Side-chain swaps in a nanobody designed against a HIT domain-containing protein

The target was a HIT domain-containing protein from Coriobacteriales.

Target sequence: MSGTEPVIWSDENFEIRLPNRPHVDRDDGGHLVVYPKRDVSFRSELPVQEAQALAVLLQALEEAYLFAMRARGLDMVWLNIQDNGNWSLLTDKPRHFHVHLYGRCRTEHGQTPGQALVFPDPHSAIYDEKKQLDEGDIAAIIDRLEANIQKLASQEHGQPYPLR

Starting nanobody, numbered sequentially along the chain: QVQLQESGGGLVQAGGSLRLSCAAAGRTDGIVSMGWFRQAPGKEREFVGTMLWPGGRTYYADSVKGRFIISRDNAKNTVYLQMNSLKPEDTAVYYCAAISFDKSENRYNRYWGQGTQVTVSS

The two are predicted to dock like this:
Amino acid sequence: MSGTEPVIWSDENFEIRLPNRPHVDRDDGGHLVVYPKRDVSFRSELPVQEAQALAVLLQALEEAYLFAMRARGLDMVWLNIQDNGNWSLLTDKPRHFHVHLYGRCRTEHGQTPGQALVFPDPHSAIYDEKKQLDEGDIAAIIDRLEANIQKLASQEHGQPYPLR
Amino acid sequence: QVQLQESGGGLVQAGGSLRLSCAAAGRTDGIVSMGWFRQAPGKEREFVGTMLWPGGRTYYADSVKGRFIISRDNAKNTVYLQMNSLKPEDTAVYYCAAISFDKSENRYNRYWGQGTQVTVSS
């Protein structure tokens, strides 16, 4: 039985987790999730500074994910970044805001290429067949992500996202 | 917790070779990868190459591919960087880097060595 999902990276505000039951198979592009450490149900409940930090993290993670998975041989053409709250209607678990990242490959098998991602209900056995990102994928993503974050921190003198 | 210690840096002429070593100590049973980054003066730290610990597959930055070779000691927990055909632009502090999965915390952690200087003179 899978327990808590592994944390692959974190900072003071967020964790990136590896889903135990990914929605997108590794060979179709894979799946990662970003969770705020703050217990919030909706994105709008984040303090402004954390919402801005999330945007910057997602920018850095998107590039890292695409770069790393292409370097590892996937024909990744896109990354869907989604807030999926609809399954909270099907469970009695507390609602927690989180952001999904789904890789999209030209030749994805488990979805119809060029169409919206379709995910059956969370209890479907189809998710048991899907492969997680492997240790090499994770290592490559972390390496690139950390470089991206360092680069973006050096750019803060230009203040592309000023705080009020 | 993983501790990393680099050695083998130094001064070498362009076209020469140098071999770096990195030994891991501490909780090494969760190591997923070991590899190398470098940081030249005034530049950001950049990826050089890594070895996935299960299976030994290696990946390299384009700038070093074909010239640098990562290997490991079969006795384990030591990774090497063989640097051939060195160029002045390879001058940098080289850092050993590891990613380790901690099963009790269910989390991946990044560890860095202290760095070793490599200087390539023209």

All structures and changes in binding described here were computed, and none was checked by experiment.

(1) The first mutant carried p.Ser33Glu in CDR1, where the serine had only grazed the target's Ala139. The predicted verdict was neutral, so the starting design remained the incumbent, the best design so far. The nanobody was modelled in a different pose, with Glu33 lying against the target's Ser124 and hydrogen bonding to it and to the backbone of Ala125. These bonds belonged to another way of docking and did not add to the original interface.

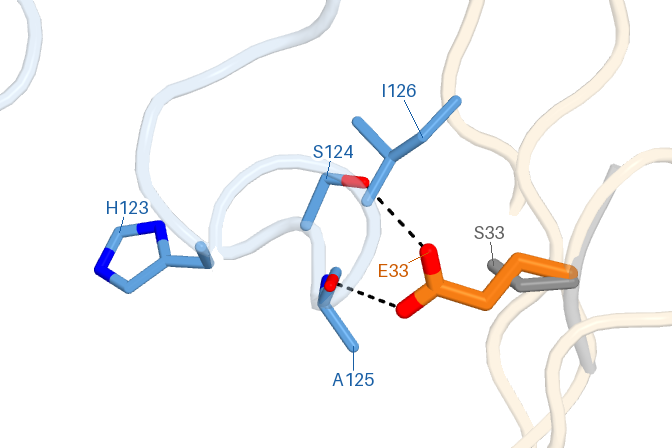
Close-up of p.Ser33Glu near target residues His123 to Ile126, with the earlier binder laid onto the new pose, the old side chain in gray, the new one in orange and the target's residues in blue. Dashes in these pictures mark polar contacts in a single prediction; some don't hold up in repeat predictions, and the text doesn't count them.

(2) The swap p.Val32Tyr replaced a CDR1 valine that rested against the target's Glu135. The model suggested that it left affinity far lower than before, and the swap was discarded. No reliable pose emerged, so new contacts could not be assigned. A site that accommodated a compact valine may have had no room for a phenol ring.

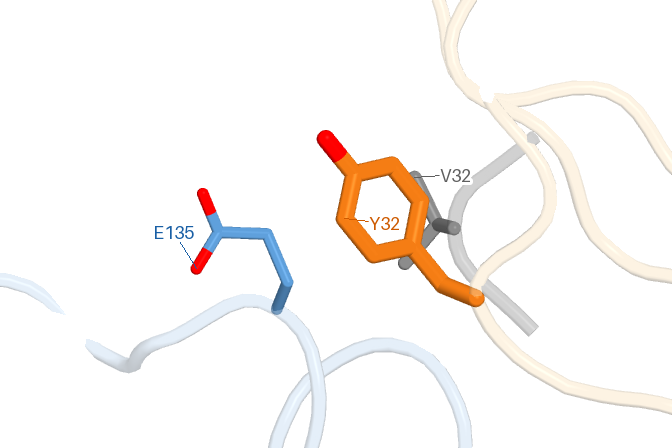
Close-up of p.Val32Tyr with the target's Glu135.

(3) In CDR2, p.Leu52Ile altered a residue lying against Gly136 of the target. This change was predicted to stabilize binding, and the mutant became the incumbent. Ile52 touched the same glycine, so the contacts did not explain the gain. Glycine leaves the surface of a helix exposed, and a side chain branched closer to its backbone may have fitted that surface more closely.

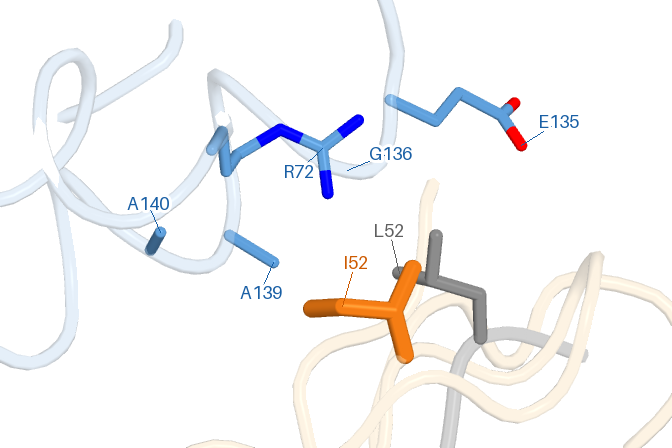
Close-up of p.Leu52Ile with target residues Arg72, Glu135, Gly136, Ala139 and Ala140.

(4) The swap p.Glu105Ala removed a CDR3 carboxylate that had no persistent contact with the target. The computed verdict was neutral, and the incumbent stood. Alanine made no lasting contact either, suggesting that this side chain and its charge lay outside the working interface.

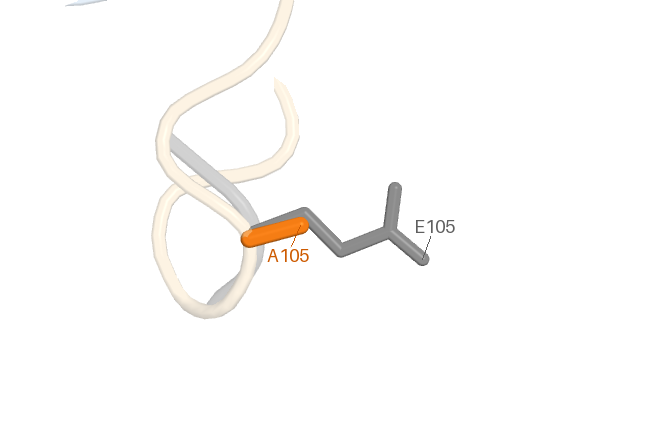
Close-up of p.Glu105Ala, with no target residue near enough to be drawn.

(5) The next mutant combined p.Ile52Leu + p.Tyr59Phe + p.Arg110Gly. Ile52 had covered the target's Gly136, Tyr59 in CDR2 had touched and hydrogen bonded to its Arg72, and Arg110 in CDR3 had formed salt bridges with its Asp143 and Glu146. Modelling put affinity far below that of the incumbent, which was retained. The complex could not be placed with confidence. Losing both salt bridges was a plausible cause, but the mutant also gave up a hydroxyl and reversed the earlier gain at position 52, so the damage could not be apportioned.

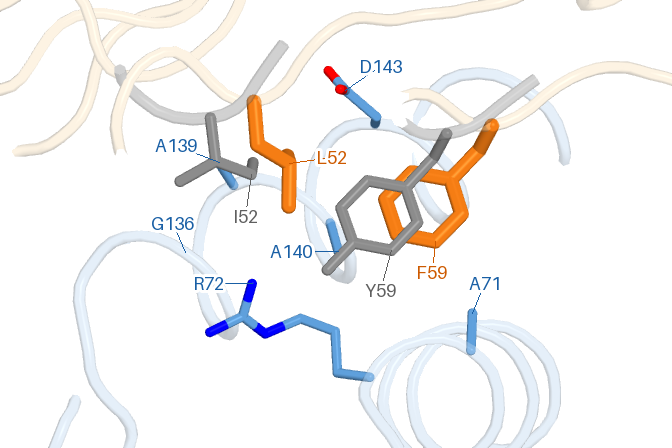
Close-up of p.Ile52Leu + p.Tyr59Phe with target residues including Arg72, Gly136 and Asp143.

(6) With p.Ser104Ala, a hydroxyl was removed from a CDR3 residue that did not consistently reach the target. The change was classed as neutral for predicted binding and was not kept. Ala104 likewise stayed clear of the target, and the hydroxyl appeared dispensable.

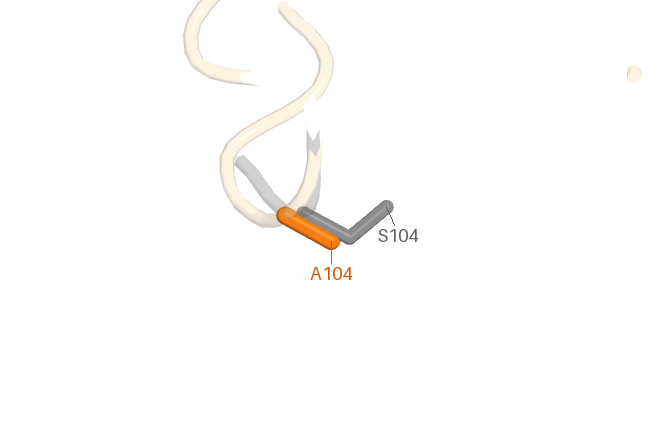
Close-up of p.Ser104Ala, with no target residue within drawing distance.

(7) Three swaps were made together in p.Pro54Lys + p.Arg57Ser + p.Ile99Leu. In CDR2, Pro54 had brushed the target's Glu135, and Arg57 its Ala71 and Arg72. In CDR3, Ile99 had sat against the target's Ala139 and Ile142. The predicted verdict was a gain, and all three swaps passed into the new incumbent. Lys54 made no stable contact, Ser57 only skimmed Arg72, and Leu99 retained Ala139, reaching Ile142 as well in later models. Since the swapped residues gained no partner, one possible explanation was relief of repulsion between the binder's Arg57 and the target's Arg72, which had been close in the starting design. No swap was tested alone, however, so none could be given the credit.

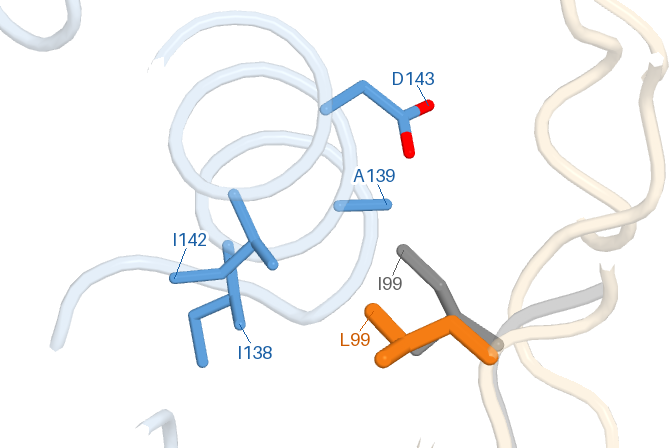
Close-up of p.Ile99Leu with target residues Ile138, Ala139, Ile142 and Asp143.

(8) The swap p.Glu105Ala was repeated on the new incumbent, in which the glutamate still lacked a regular partner on the target. The model suggested that affinity stayed about where it was, and Glu105 was kept. Alanine again contributed no contact, reinforcing the view that this side chain mattered little.

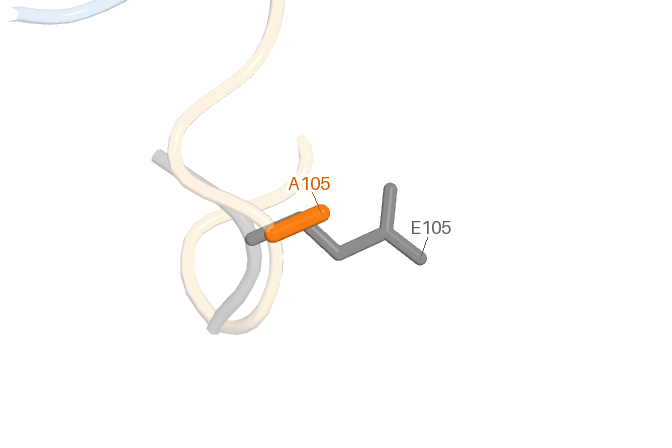
Close-up of p.Glu105Ala in the updated binder, with no target residue close enough to show.

(9) This mutant carried p.Ser33Tyr + p.Thr50Ala + p.Leu99Phe. Ser33 had been in marginal contact with the target's Ala139 and Asp143, Thr50 in CDR2 had leaned on Asp143, and Leu99 on Ala139. The combination was predicted to be strongly destabilizing for binding and was dropped. Tyr33 pressed against Ala139 and Asp143 and hydrogen bonded to the latter, Phe99 spanned the target's Ile138, Ala139 and Ile142, and Ala50 lost its contact. The binder's Tyr108 also gained packing and a hydrogen bond with the target's Glu135. Added contacts thus accompanied a poorer prediction, perhaps because two new rings crowded the same helix face, although the loss of Thr50 could also have contributed.

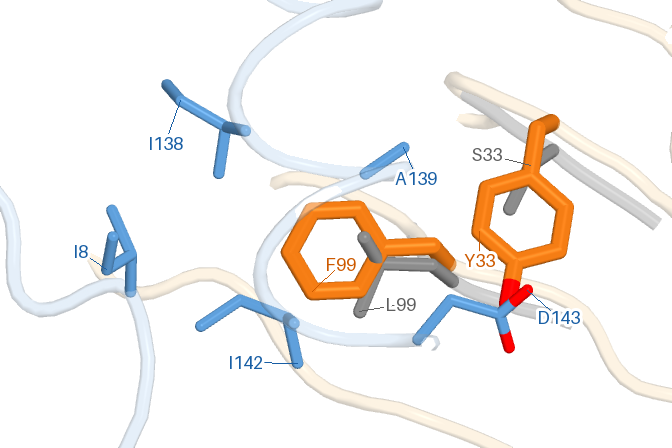
Close-up of p.Ser33Tyr + p.Leu99Phe with target residues Ile8, Ile138, Ala139, Ile142 and Asp143.

(10) The swap p.Tyr59Asn shortened a residue that, in the incumbent, lay on the target's Ala140 and hydrogen bonded to Asp143 and the backbone of Ala139. The computed verdict was neutral, and tyrosine stayed. Asn59 held none of these contacts, which implied that they had been worth little overall. Hydrogen bonds can gain little when they merely replace bonds to water.

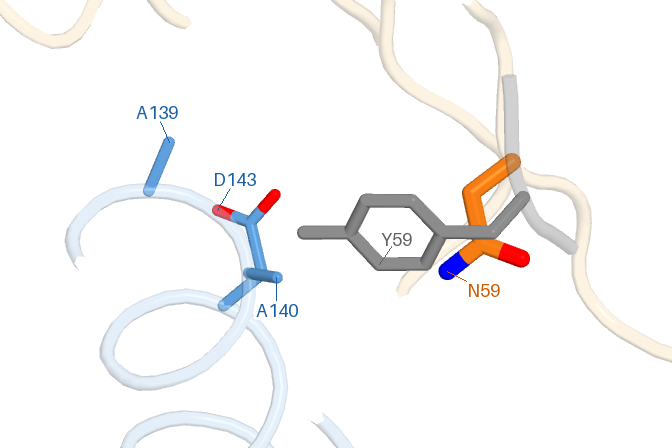
Close-up of p.Tyr59Asn with target residues Ala139, Ala140 and Asp143.

(11) In p.Tyr59Arg + p.Phe101Tyr + p.Tyr108Arg, the same tyrosine beside the target's Ala139, Ala140 and Asp143 was changed along with two CDR3 residues. Phe101 had lightly touched the target's Pro6, while Tyr108 had paired backbone to backbone with Val7 and rested on Ile8 and Ile138. The model indicated much lower affinity than before, and the incumbent was unchanged. No dependable pose was obtained. Placing a charge against two isoleucines seemed a likely fault, but this mutant could not separate the three swaps.

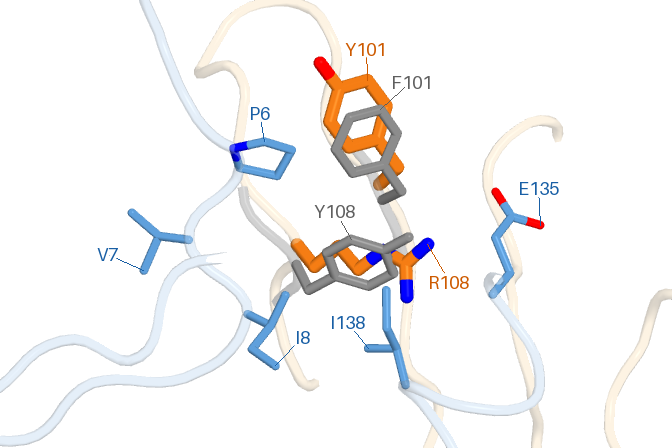
Close-up of p.Phe101Tyr + p.Tyr108Arg, laid onto the earlier design's pose, with target residues Pro6, Val7, Ile8, Glu135 and Ile138.

(12) The swap p.Arg107Tyr replaced a CDR3 arginine that lay along the target's Val7, hydrogen bonded to Ser10 and formed a salt bridge with Glu15. It was predicted to destabilize binding and was not adopted. Tyr107 preserved the Val7 and Ser10 contacts but, being uncharged, could not keep the salt bridge. The binder's framework residue Glu44 also lost touch with the target's Gln150. The positive charge was probably what made arginine the better partner for these strands.

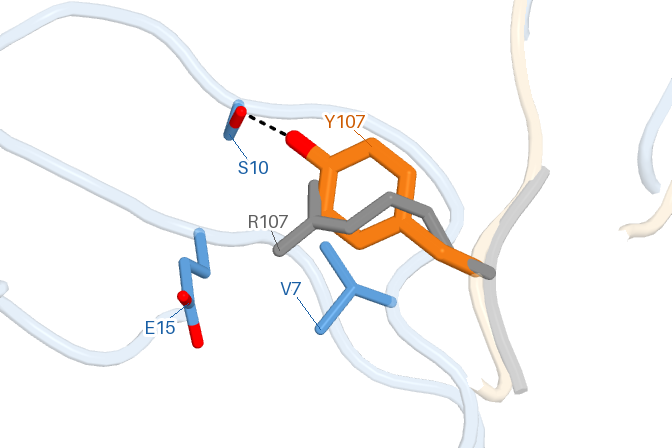
Close-up of p.Arg107Tyr with target residues Val7, Ser10 and Glu15.

(13) With p.Tyr108Ile, an aliphatic side chain replaced the ring that touched the target's Ile8 and Ile138, at the position whose backbone paired with Val7. The predicted verdict was neutral, and the incumbent stood. Ile108 kept the backbone hydrogen bond and the Ile8 contact but no longer reached Ile138. Strand pairing and some nonpolar cover appeared sufficient here, without any need for the ring.

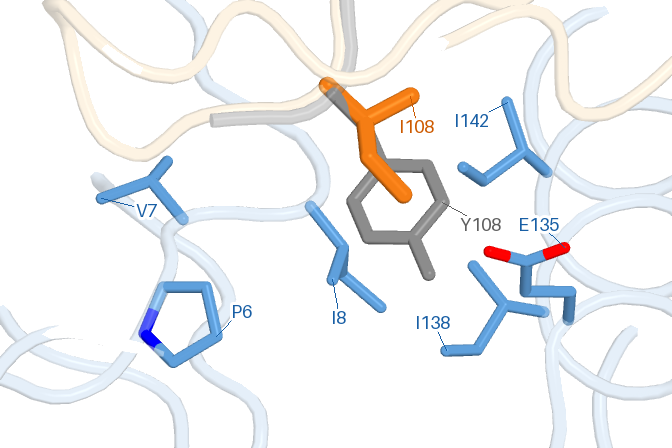
Close-up of p.Tyr108Ile with target residues including Val7, Ile8 and Ile138.

(14) The swap p.Tyr59Arg was then made alone, replacing the tyrosine that touched the target's Ala140 and hydrogen bonded to Ala139 and Asp143. The model suggested higher affinity than before, and this mutant became the incumbent. Arg59 gave up the bond to the Ala139 backbone, kept the Ala140 contact and formed a salt bridge with Asp143. Since tyrosine and asparagine had performed alike, the advantage probably came from a positive charge on a chain long enough to reach the aspartate. A useful swap had evidently been masked in mutant 11.

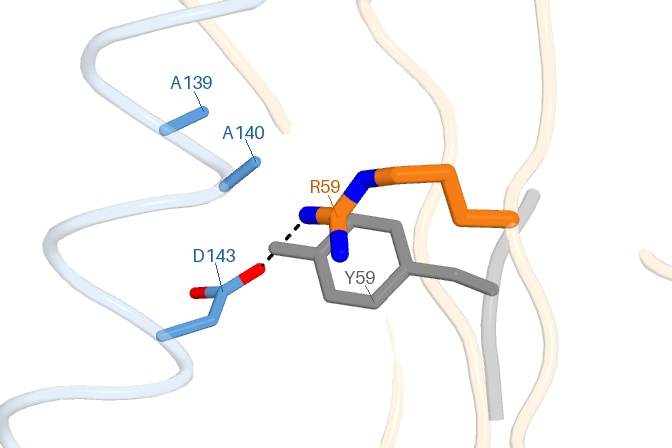
Close-up of p.Tyr59Arg with target residues Ala139, Ala140 and Asp143.

(15) The single swap p.Tyr108Arg again altered the residue that paired with the target's Val7 and covered Ile8 and Ile138. It was computed to be severely destabilizing for binding and was rejected. The model settled on no trustworthy pose. As isoleucine had been tolerated, loss of the ring was an unlikely cause, and the cost of burying a charge among nonpolar residues a likelier one. This swap could by itself have accounted for the result of mutant 11.

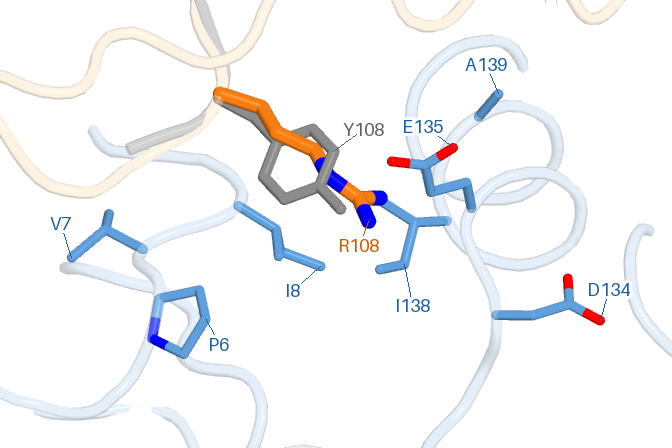
Close-up of p.Tyr108Arg, laid onto the earlier design's pose, with target residues including Val7, Ile8 and Ile138.

(16) Three CDR3 residues were changed in p.Leu99Phe + p.Arg107Ser + p.Tyr108Phe. Leu99 had contacted the target's Ala139 and Ile142, Arg107 its Val7, Ser10 and Glu15, and Tyr108 its Val7, Ile8 and Ile138. The predicted verdict was a loss, and none of the swaps was kept. Phe99 added Ile138 and Phe108 preserved the tyrosine's contacts, whereas Ser107 retained only Val7. Loss of the Glu15 salt bridge would agree with mutant 12, although a cost from either phenylalanine could not be excluded.

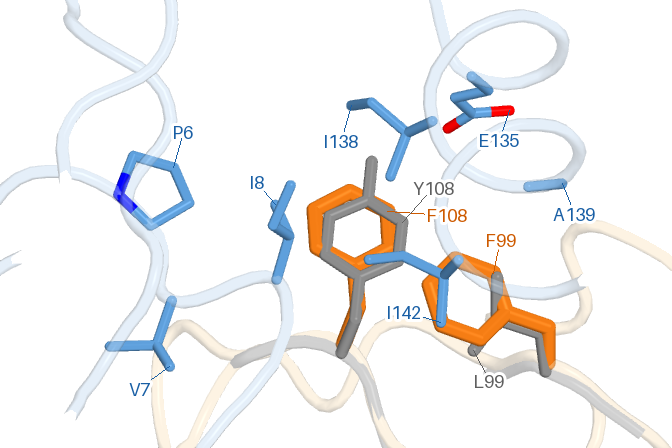
Close-up of p.Leu99Phe + p.Tyr108Phe with target residues including Ile8, Ile138, Ala139 and Ile142.

(17) The swap p.Ser33Ile enlarged the CDR1 serine that just reached the target's Ala139. The model suggested far lower affinity than before, and serine was retained. Ile33 lodged against Ala139 and Asp143, and the pose shifted. The binder's Val32, Phe47 and Thr50 made new contacts with the target's Ala139, Gln150 and Asp143, respectively, but Phe37 and Phe47 left Asp143, and Glu44 lost its hydrogen bond to the target's Ser154. The original pose seemed to leave little space at position 33, a reading that also fitted the loss with tyrosine and the different docking with glutamate.

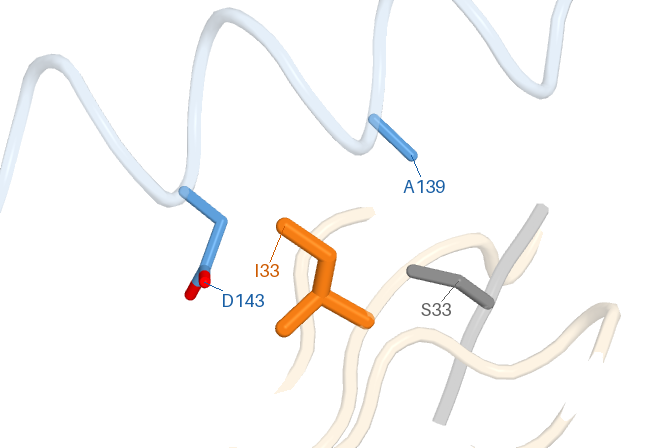
Close-up of p.Ser33Ile with target residues Ala139 and Asp143.

The best design overall was mutant 14, which carried p.Leu52Ile + p.Pro54Lys + p.Arg57Ser + p.Tyr59Arg + p.Ile99Leu. Its predicted binding was far better than that of the starting nanobody, and its interface was modelled with confidence.

Final sequence: QVQLQESGGGLVQAGGSLRLSCAAAGRTDGIVSMGWFRQAPGKEREFVGTMIWKGGSTRYADSVKGRFIISRDNAKNTVYLQMNSLKPEDTAVYYCAALSFDKSENRYNRYWGQGTQVTVSS

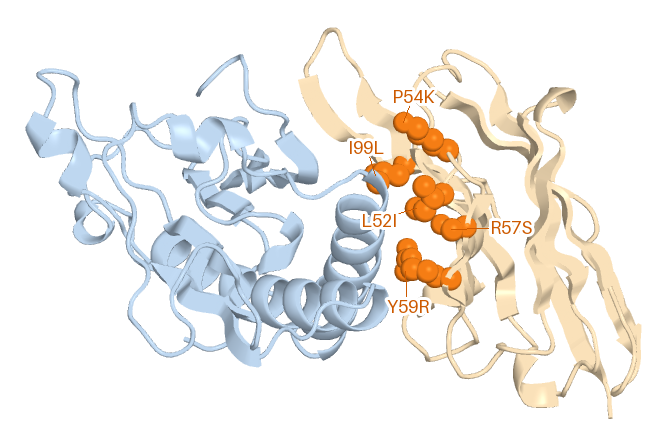
The whole final complex, with the target in pale blue, the binder in pale orange and the side chains that differ from the start as orange spheres.

The predictions favored a binder that engaged both the target's N-terminal strands and the helix bearing Glu135 to Glu146. At the strands, the binder's Asn106 and Tyr108 paired with the backbone of Val7. Position 107 did best with an arginine reaching the target's Glu15, and position 108 with a hydrophobic side chain, aromatic or aliphatic, over Ile8. On the helix, the preferred binder residues were compact and aliphatic: Val32 at Glu135, Ile52 at Gly136, and Leu99 at Ala139 and Ile142. Arg59 and Arg110 supplied positive charge to the target's Asp143 and Glu146, although Arg110 was never changed alone. The untested framework residues Phe37 and Phe47 also lay against Asp143, and Glu44 met the target's Gln150, Lys151 and Ser154. Binder positions 104 and 105 were indifferent to alanine. The predictions argued against added bulk at 32 or 33, arginine at 108 and removal of the salt bridges, and they did not reward extra contacts for their own sake.